User: A phenylalanine juts from a strand of my target, a flavodoxin-like domain-containing protein from Leifsonia. How does my nanobody sit around it?

Target: MRKVIYAGTAFYTGDRISAAILEYASALARQGMSETAFVPARTVTGEFGDVEVLLGPASQLVSEPSDKDWDDIVDDEFAQHLEQSSAKLAPMRPGFLPENQATSQWDDF

Starting binder: QVQLVESGGGLVQVGGSLRLSCVVSGSTFGGRPIGWYRQAPGKRREMVADIFGLLFDNYAGSVKGRFTISRDNAKKTSYLQMNNVKPEDTGVYYCRLAGAKSYWGQGTQVTVSS

The predicted pose of the binder on its target:
């Protein structure tokens, strides 16, 4: 369970969820892009629901250990979608052709 | 209260096309993940396509290149364009609005005939 602080307001979400959000926000910011995400979270009073968060260059997110004795929020579908979206925003390495070979014998170790 | 209503199902010939619609009411729509799932008789419900956020679409391998998911945020509607349908596409198609709590429609039947 992580405490996420955004714009002076805190919400609580899962360990994997918070990591995925920070990674996606970073990926969006590097591309000059923004997106609204509906994050599975609890408020400071423990009410569970979606928190609507703007992710992008202006997002100042801080994730710290939770100060609540609550079970972790697990939403692997949400986290996986963000992790995959972050990977799609990653730039291709300069000077290389796209890598899609199963047996690249001179690049792998 | 959140409602999802699918429409556009029916009988379609092999190789034909069909467009399904899902209208969402009673919830914020834009930015919420929305998807289409299907269930054939005697089989588990499976993901067909989804839109996660505003930027990216995902498809089951069996429908890539044939089906297209889209959304119209002004109408709170998701569409599934089904092209070049095959007999294995027969089933009940459900839309899902995902989030901390998921909401499902009651489904629309698609039947592919030879």
């Amino acid at each position: 369970m992580r405490k996420v602080i955004y714009a002076g307001t805190a919400f609580y979400t899962g360990d994997r969820i918070s990591a995925a959000i920070l990674e996606y926000a970073s990926a969006l910011a590097r591309q000059g892009m923004s997106e609204t995400a509906f994050v599975p979270a609890r408020t400071v009073t423990g009410e569970f629901g979606d928190v609507e968060v703007l992710l992008g260059p202006a997002s100042q997110l801080v994730s710290e250990p939770s100060d609540k004795d609550w079970d972790d929020i697990v939403d692997d579908e949400f986290a996986q979608h963000l992790e995959q979206s972050s990977a799609k925003l990653a730039p291709m390495r300069p000077g290389f052709l796209p890598e899609n070979q199963a047996t690249s014998q001179w690049d792998d170790f | 209260q959140v409602q999802l209503v699918e429409s556009g199902g029916g009988l379609v010939q092999v190789g034909g096309s069909l467009r399904l619609s899902c209208v969402v009411s009673g919830s914020t729509f834009g930015g919420r993940p929305i998807g289409w799932y299907r269930q054939a008789p005697g089989k588990r419900r499976e993901m067909v396509a989804d839109i996660f956020g505003l930027l990216f679409d995902n498809y089951a391998g069996s429908v890539k290149g044939r089906f297209t998911i889209s959304r119209d945020n002004a109408k709170k509607t998701s569409y599934l364009q089904m092209n070049n349908v095959k007999p294995e596409d027969t089933g009940v198609y459900y839309c899902r609005l995902a989030g901390a709590k998921s909401y499902w429609g009651q489904g629309t039947q698609v039947t592919v005939s030879s």

Expert: All structures and outcomes here are computed predictions, untested by experiment. Numbering is sequential along each chain, not by an antibody scheme.

That residue, target F38, meets binder T28 and R32 in CDR1. CDR2 spans target strand residue E35 and the helix carrying H81 and K88, while CDR3 reaches target D50 and E77. This design is our first reference.

User: What happens to binding when the binder carries T28S and F56S?

Expert: Predicted binding stays about level, so the reference stands. Binder S28 still rests against target F38. S56 only grazes the helix that the phenylalanine covered, but the pose shifts and binder L55 picks up target K88, perhaps compensating.

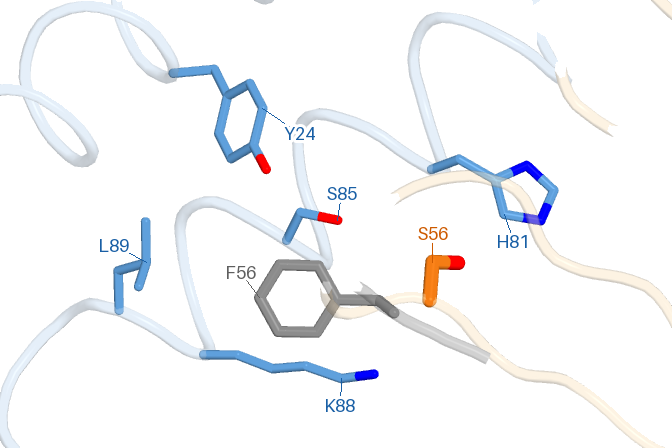
F56S near target H81, S85, K88 and L89, with the old side chain gray, the new orange and target residues blue. Only one of the repeated predictions is pictured each time, with dashes for its possible hydrogen bonds; only those that persist from model to model count as bonds in the text.

User: Would A100R strengthen the binder's grip?

Expert: No, the predicted grip is far weaker. In CDR3, A100 nestles against target P40, F48, G49 and D50, with a backbone hydrogen bond to the last. The variant has no reliable pose, suggesting that arginine is too bulky here.

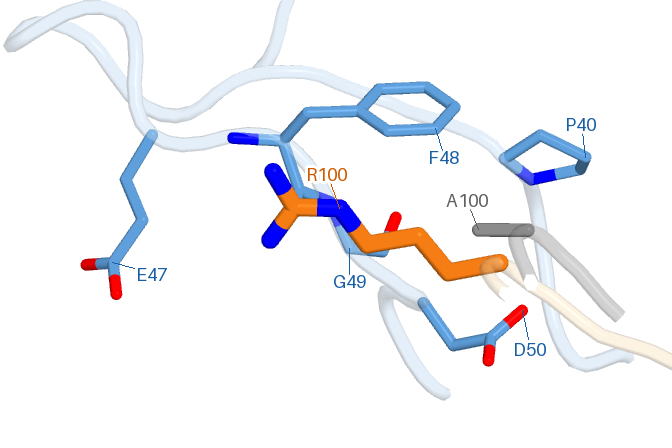
A100R overlaid on the reference pose, beside target P40, F48, G49 and D50.

User: Classify binding with A98K as increased, decreased or unchanged.

Expert: Essentially unchanged in the prediction, so it is not kept. This CDR3 alanine has no lasting contact. Lysine adds a salt bridge to target E77, possibly redundant because binder R96 already supplies one.

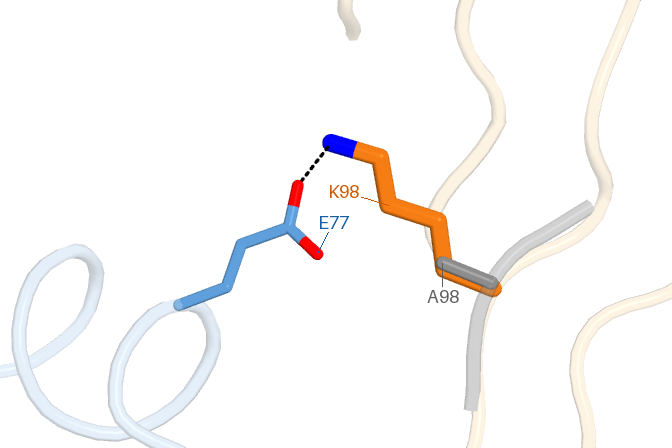
A98K beside target E77.

User: Can T28I with L55Q be regarded as beneficial?

Expert: No, the pair is predicted to be detrimental. Binder T28 lies against target F38, and L55 against target M33 and E35. The variant cannot be placed confidently, leaving the cause unclear.

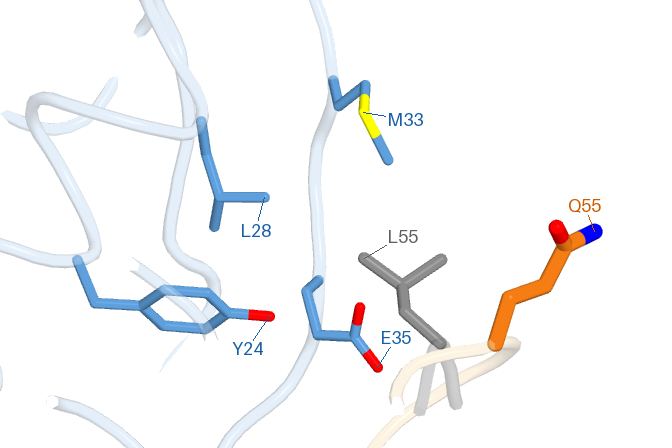
L55Q near target Y24, L28, M33 and E35.

User: What happens to binding with G31D?

Expert: It is expected to stay level, and glycine remains. Either residue at this CDR1 position only brushes target T36 and F38, so the added charge apparently finds no partner.

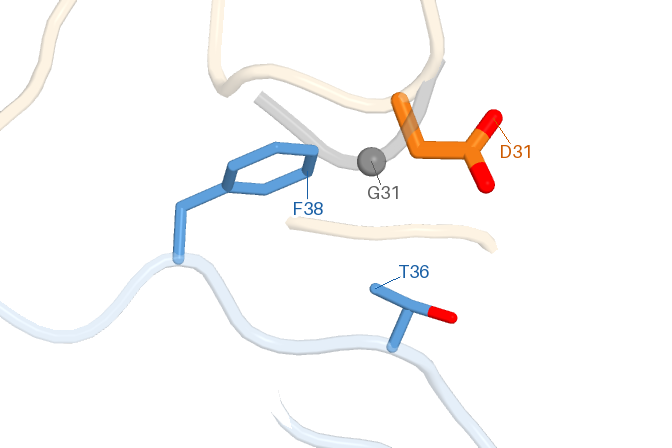
G31D beside target T36 and F38.

User: Would P33I strengthen the grip?

Expert: Yes, modelled binding strengthens, and this variant becomes the reference. The CDR1 proline has no stable contact, whereas isoleucine lies against target E77 and H81, plausibly filling a gap beside the helix. The pose shifts, giving up hydrogen bonds to target E77 and E35 but joining the backbones of binder G31 and target F38 with a new one.

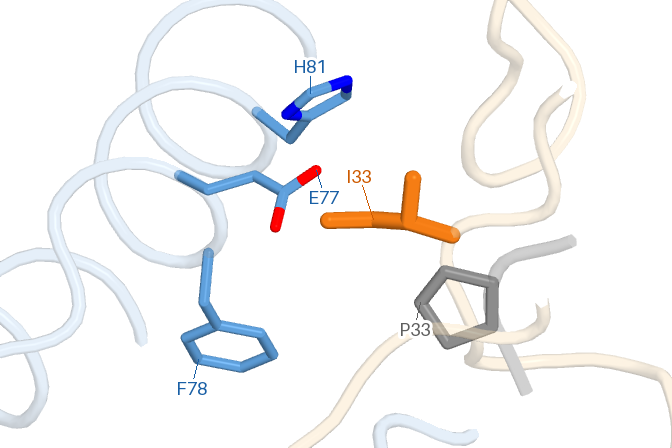
P33I beside target E77, F78 and H81.

User: How would you classify binding with G31Y and F56A?

Expert: Decreased, by prediction. Binder Y31 leans on target E35 and T36 but lacks glycine's backbone bond to target F38. A56 loses the ring's packing against target K88. Either loss could matter.

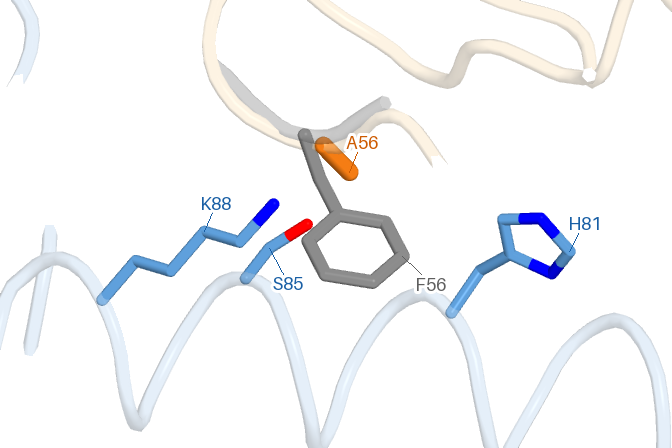
F56A near target H81, S85 and K88, with the old binder overlaid on the new pose.

User: Can I33P with D57E be considered beneficial?

Expert: No, the computed effect is detrimental. Proline gives up the packing against target E77 and H81, and the shifted pose loses binder G31's backbone bond. In CDR2, E57 merely skims target K88, where aspartate has no steady contact. The reversal at 33 is the likelier cause, given its earlier effect alone.

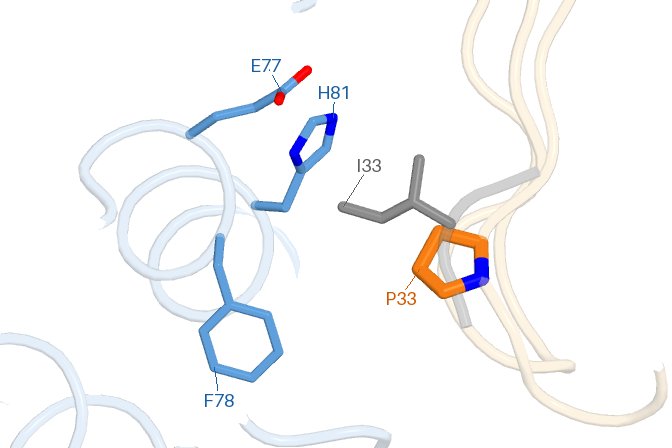
I33P beside target E77, F78 and H81.

User: What happens when the binder carries G31S?

Expert: Predicted binding deteriorates. Serine touches target T36, but the backbone bond to target F38 disappears. Glycine's flexibility may permit that bond, which would explain why G31D is tolerated in the starting pose, where it is absent.

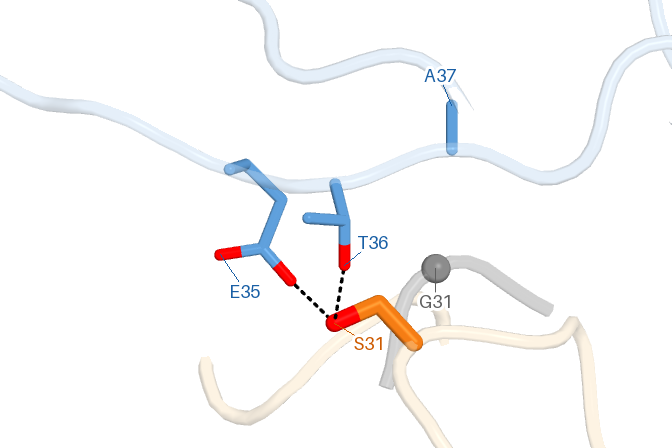
G31S near target E35, T36 and A37.

User: Would L54S with F56I tighten the grip?

Expert: Yes, the modelled grip tightens, and both CDR2 mutations enter the reference. S54 replaces a loosely touching leucine and hydrogen-bonds to target E35, a natural pairing of hydroxyl and carboxylate. I56 meets target Q84, S85 and K88, where phenylalanine meets only K88. Their contributions cannot be separated.

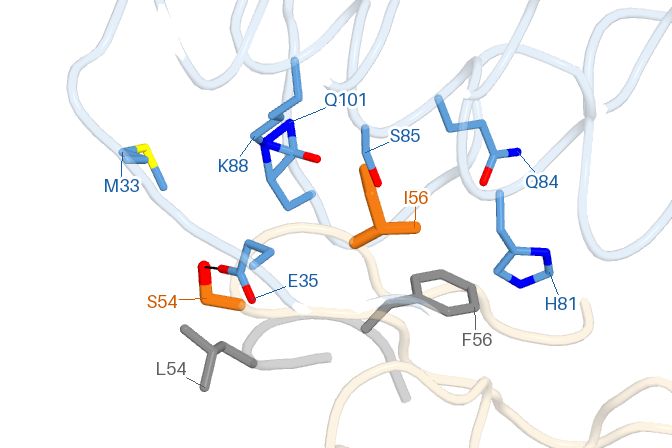
F56I and L54S near target M33, E35, Q84, S85 and K88.

User: Classify the effect of F52S with L55S.

Expert: Increased predicted binding, making this the reference. Binder position 52 trades packing against target Y24, H81 and L82 for a hydrogen bond to target E35, while 55 lets go of target K88 and L89. The pose shifts: binder G31 loses its backbone bonds, and S54 gains one to target E35. The polar network around that glutamate may outweigh the lost packing, though neither mutation is tested alone.

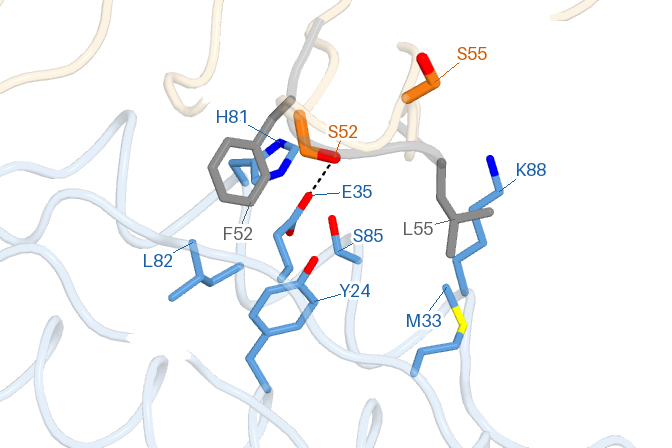
F52S and L55S near target Y24, E35, H81, L82 and K88.

User: Can A98K be regarded as beneficial on this reference?

Expert: No, it is predicted to be strongly detrimental. Lysine replaces an unengaged alanine but hardly reaches target E77 and H81. Despite some gains elsewhere, binder R96 loses its salt bridge to target D75 and its packing against E77. The extra positive charge may displace that arginine in this pose.

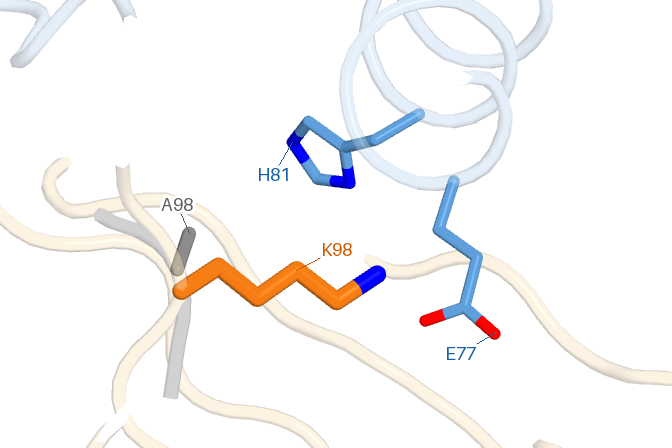
A98K near target E77 and H81.

User: What happens to binding with G53E?

Expert: It is expected to deteriorate. This CDR2 glycine only skirts target E35, and glutamate does little more with target E35 and T36. Repulsion between the acids is plausible, but the contacts do not settle it.

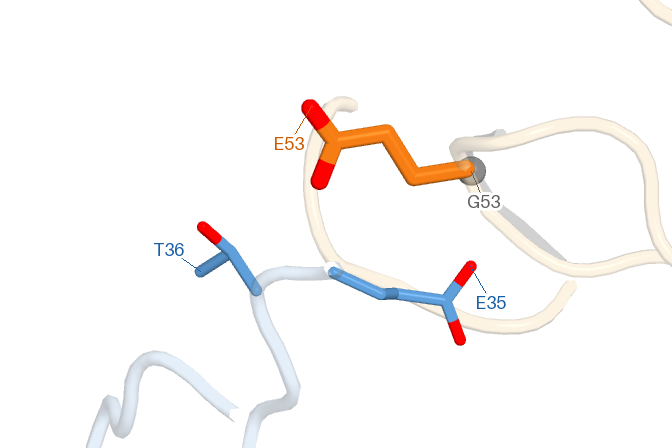
G53E beside target E35 and T36.

User: Would D57T with A98K strengthen the grip?

Expert: No, computed binding is far weaker, with no dependable pose. Binder D57 holds target K88 through a backbone hydrogen bond and a salt bridge, and threonine lacks the charge for the latter. However, A98K alone could account for the drop.

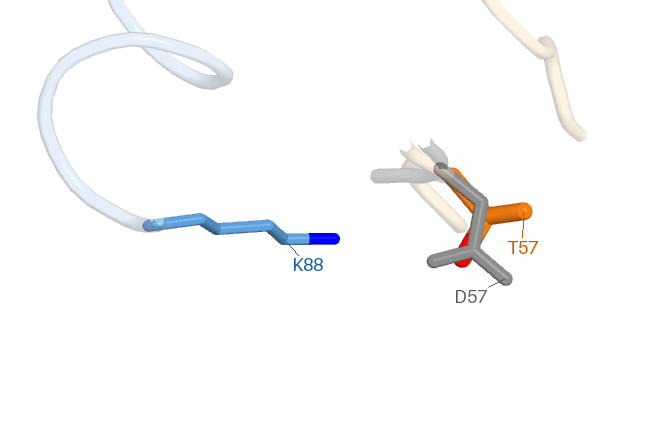
D57T beside target K88.

User: Is binding increased, decreased or unchanged with R32K and I56S?

Expert: Greatly decreased in the prediction. Binder R32 lies on target F38 and pairs with target D50, while I56 touches target M33. Lysine lacks arginine's flat guanidinium and serine lacks hydrophobic bulk, but the pose is too uncertain to show what fails.

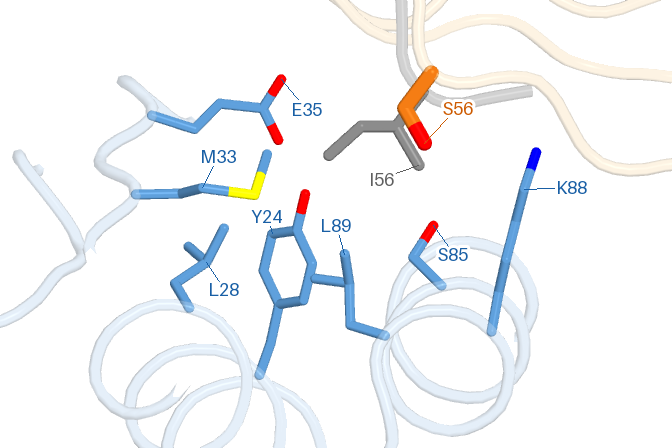
I56S overlaid on the reference pose, near target Y24, M33, K88 and L89.

User: Can R32F be considered beneficial?

Expert: No, it is modelled as highly detrimental. Phenylalanine still contacts target F38 and D50 but cannot form the salt bridge, and binder S54 loses its backbone bond to target E35. Packing alone seems insufficient here.

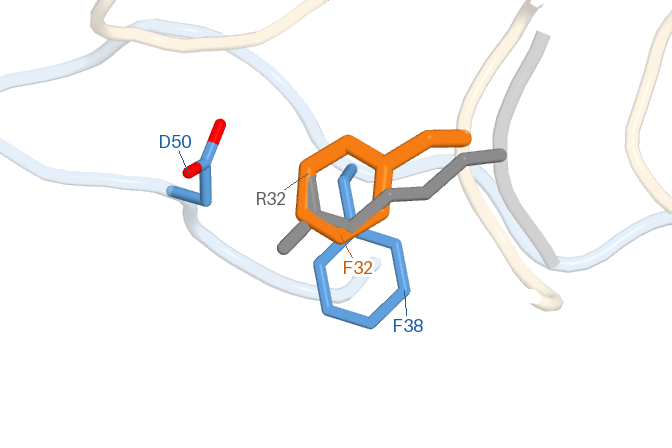
R32F beside target F38 and D50.

User: What happens with S52F and D57T?

Expert: Predicted binding deteriorates sharply. Binder F52 regains target Y24, H81 and L82 but forfeits the hydrogen bond to E35. T57 releases target K88, and the pose shifts. The restored packing apparently cannot replace those polar links.

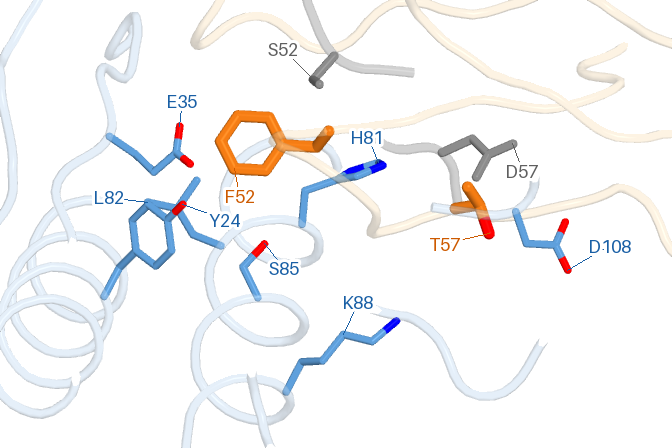
S52F and D57T near target Y24, E35, H81, L82 and K88.

User: Which design comes out best, and what does this target want?

Expert: The reference carrying P33I, F52S, L54S, L55S and F56I is predicted to bind far better than the start, with a confidently modelled interface.

Final binder: QVQLVESGGGLVQVGGSLRLSCVVSGSTFGGRIIGWYRQAPGKRREMVADISGSSIDNYAGSVKGRFTISRDNAKKTSYLQMNNVKPEDTGVYYCRLAGAKSYWGQGTQVTVSS

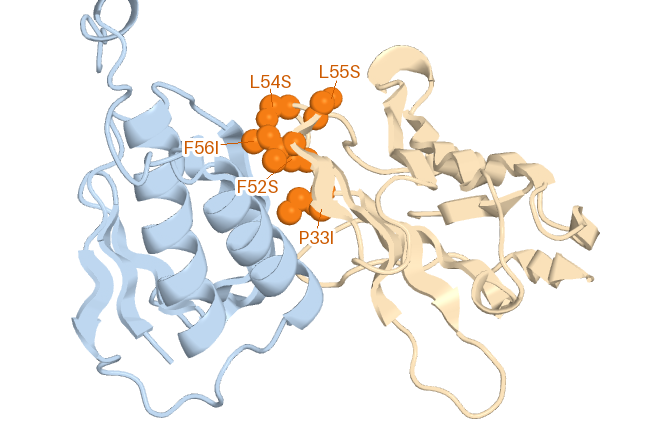
The final complex, with the target pale blue, the binder pale orange and side chains that differ from the start as orange spheres.

Along the target's strands, the predictions favor small hydroxyl side chains at binder 52 and 54 for target E35, arginine at 32 for target F38 and D50, and compact alanine at 100 beside target P40 and F48.

Around the helix, they favor isoleucine at binder 33 against target F78 and H81, aspartate at 57 for target K88, and arginine at 96 for target D75. Binder D50 and N58 hydrogen-bond to target H81, framework aromatics Y37 and W104 rest against target E77, and hydrophobic binder I56 covers target M33.

They disfavor arginine at binder 100, phenylalanine at 32, glutamate at 53 and, in the final pose, lysine at 98. Several preferences rest on paired mutations or contacts alone, and a mutation tolerated in one pose can be costly in another.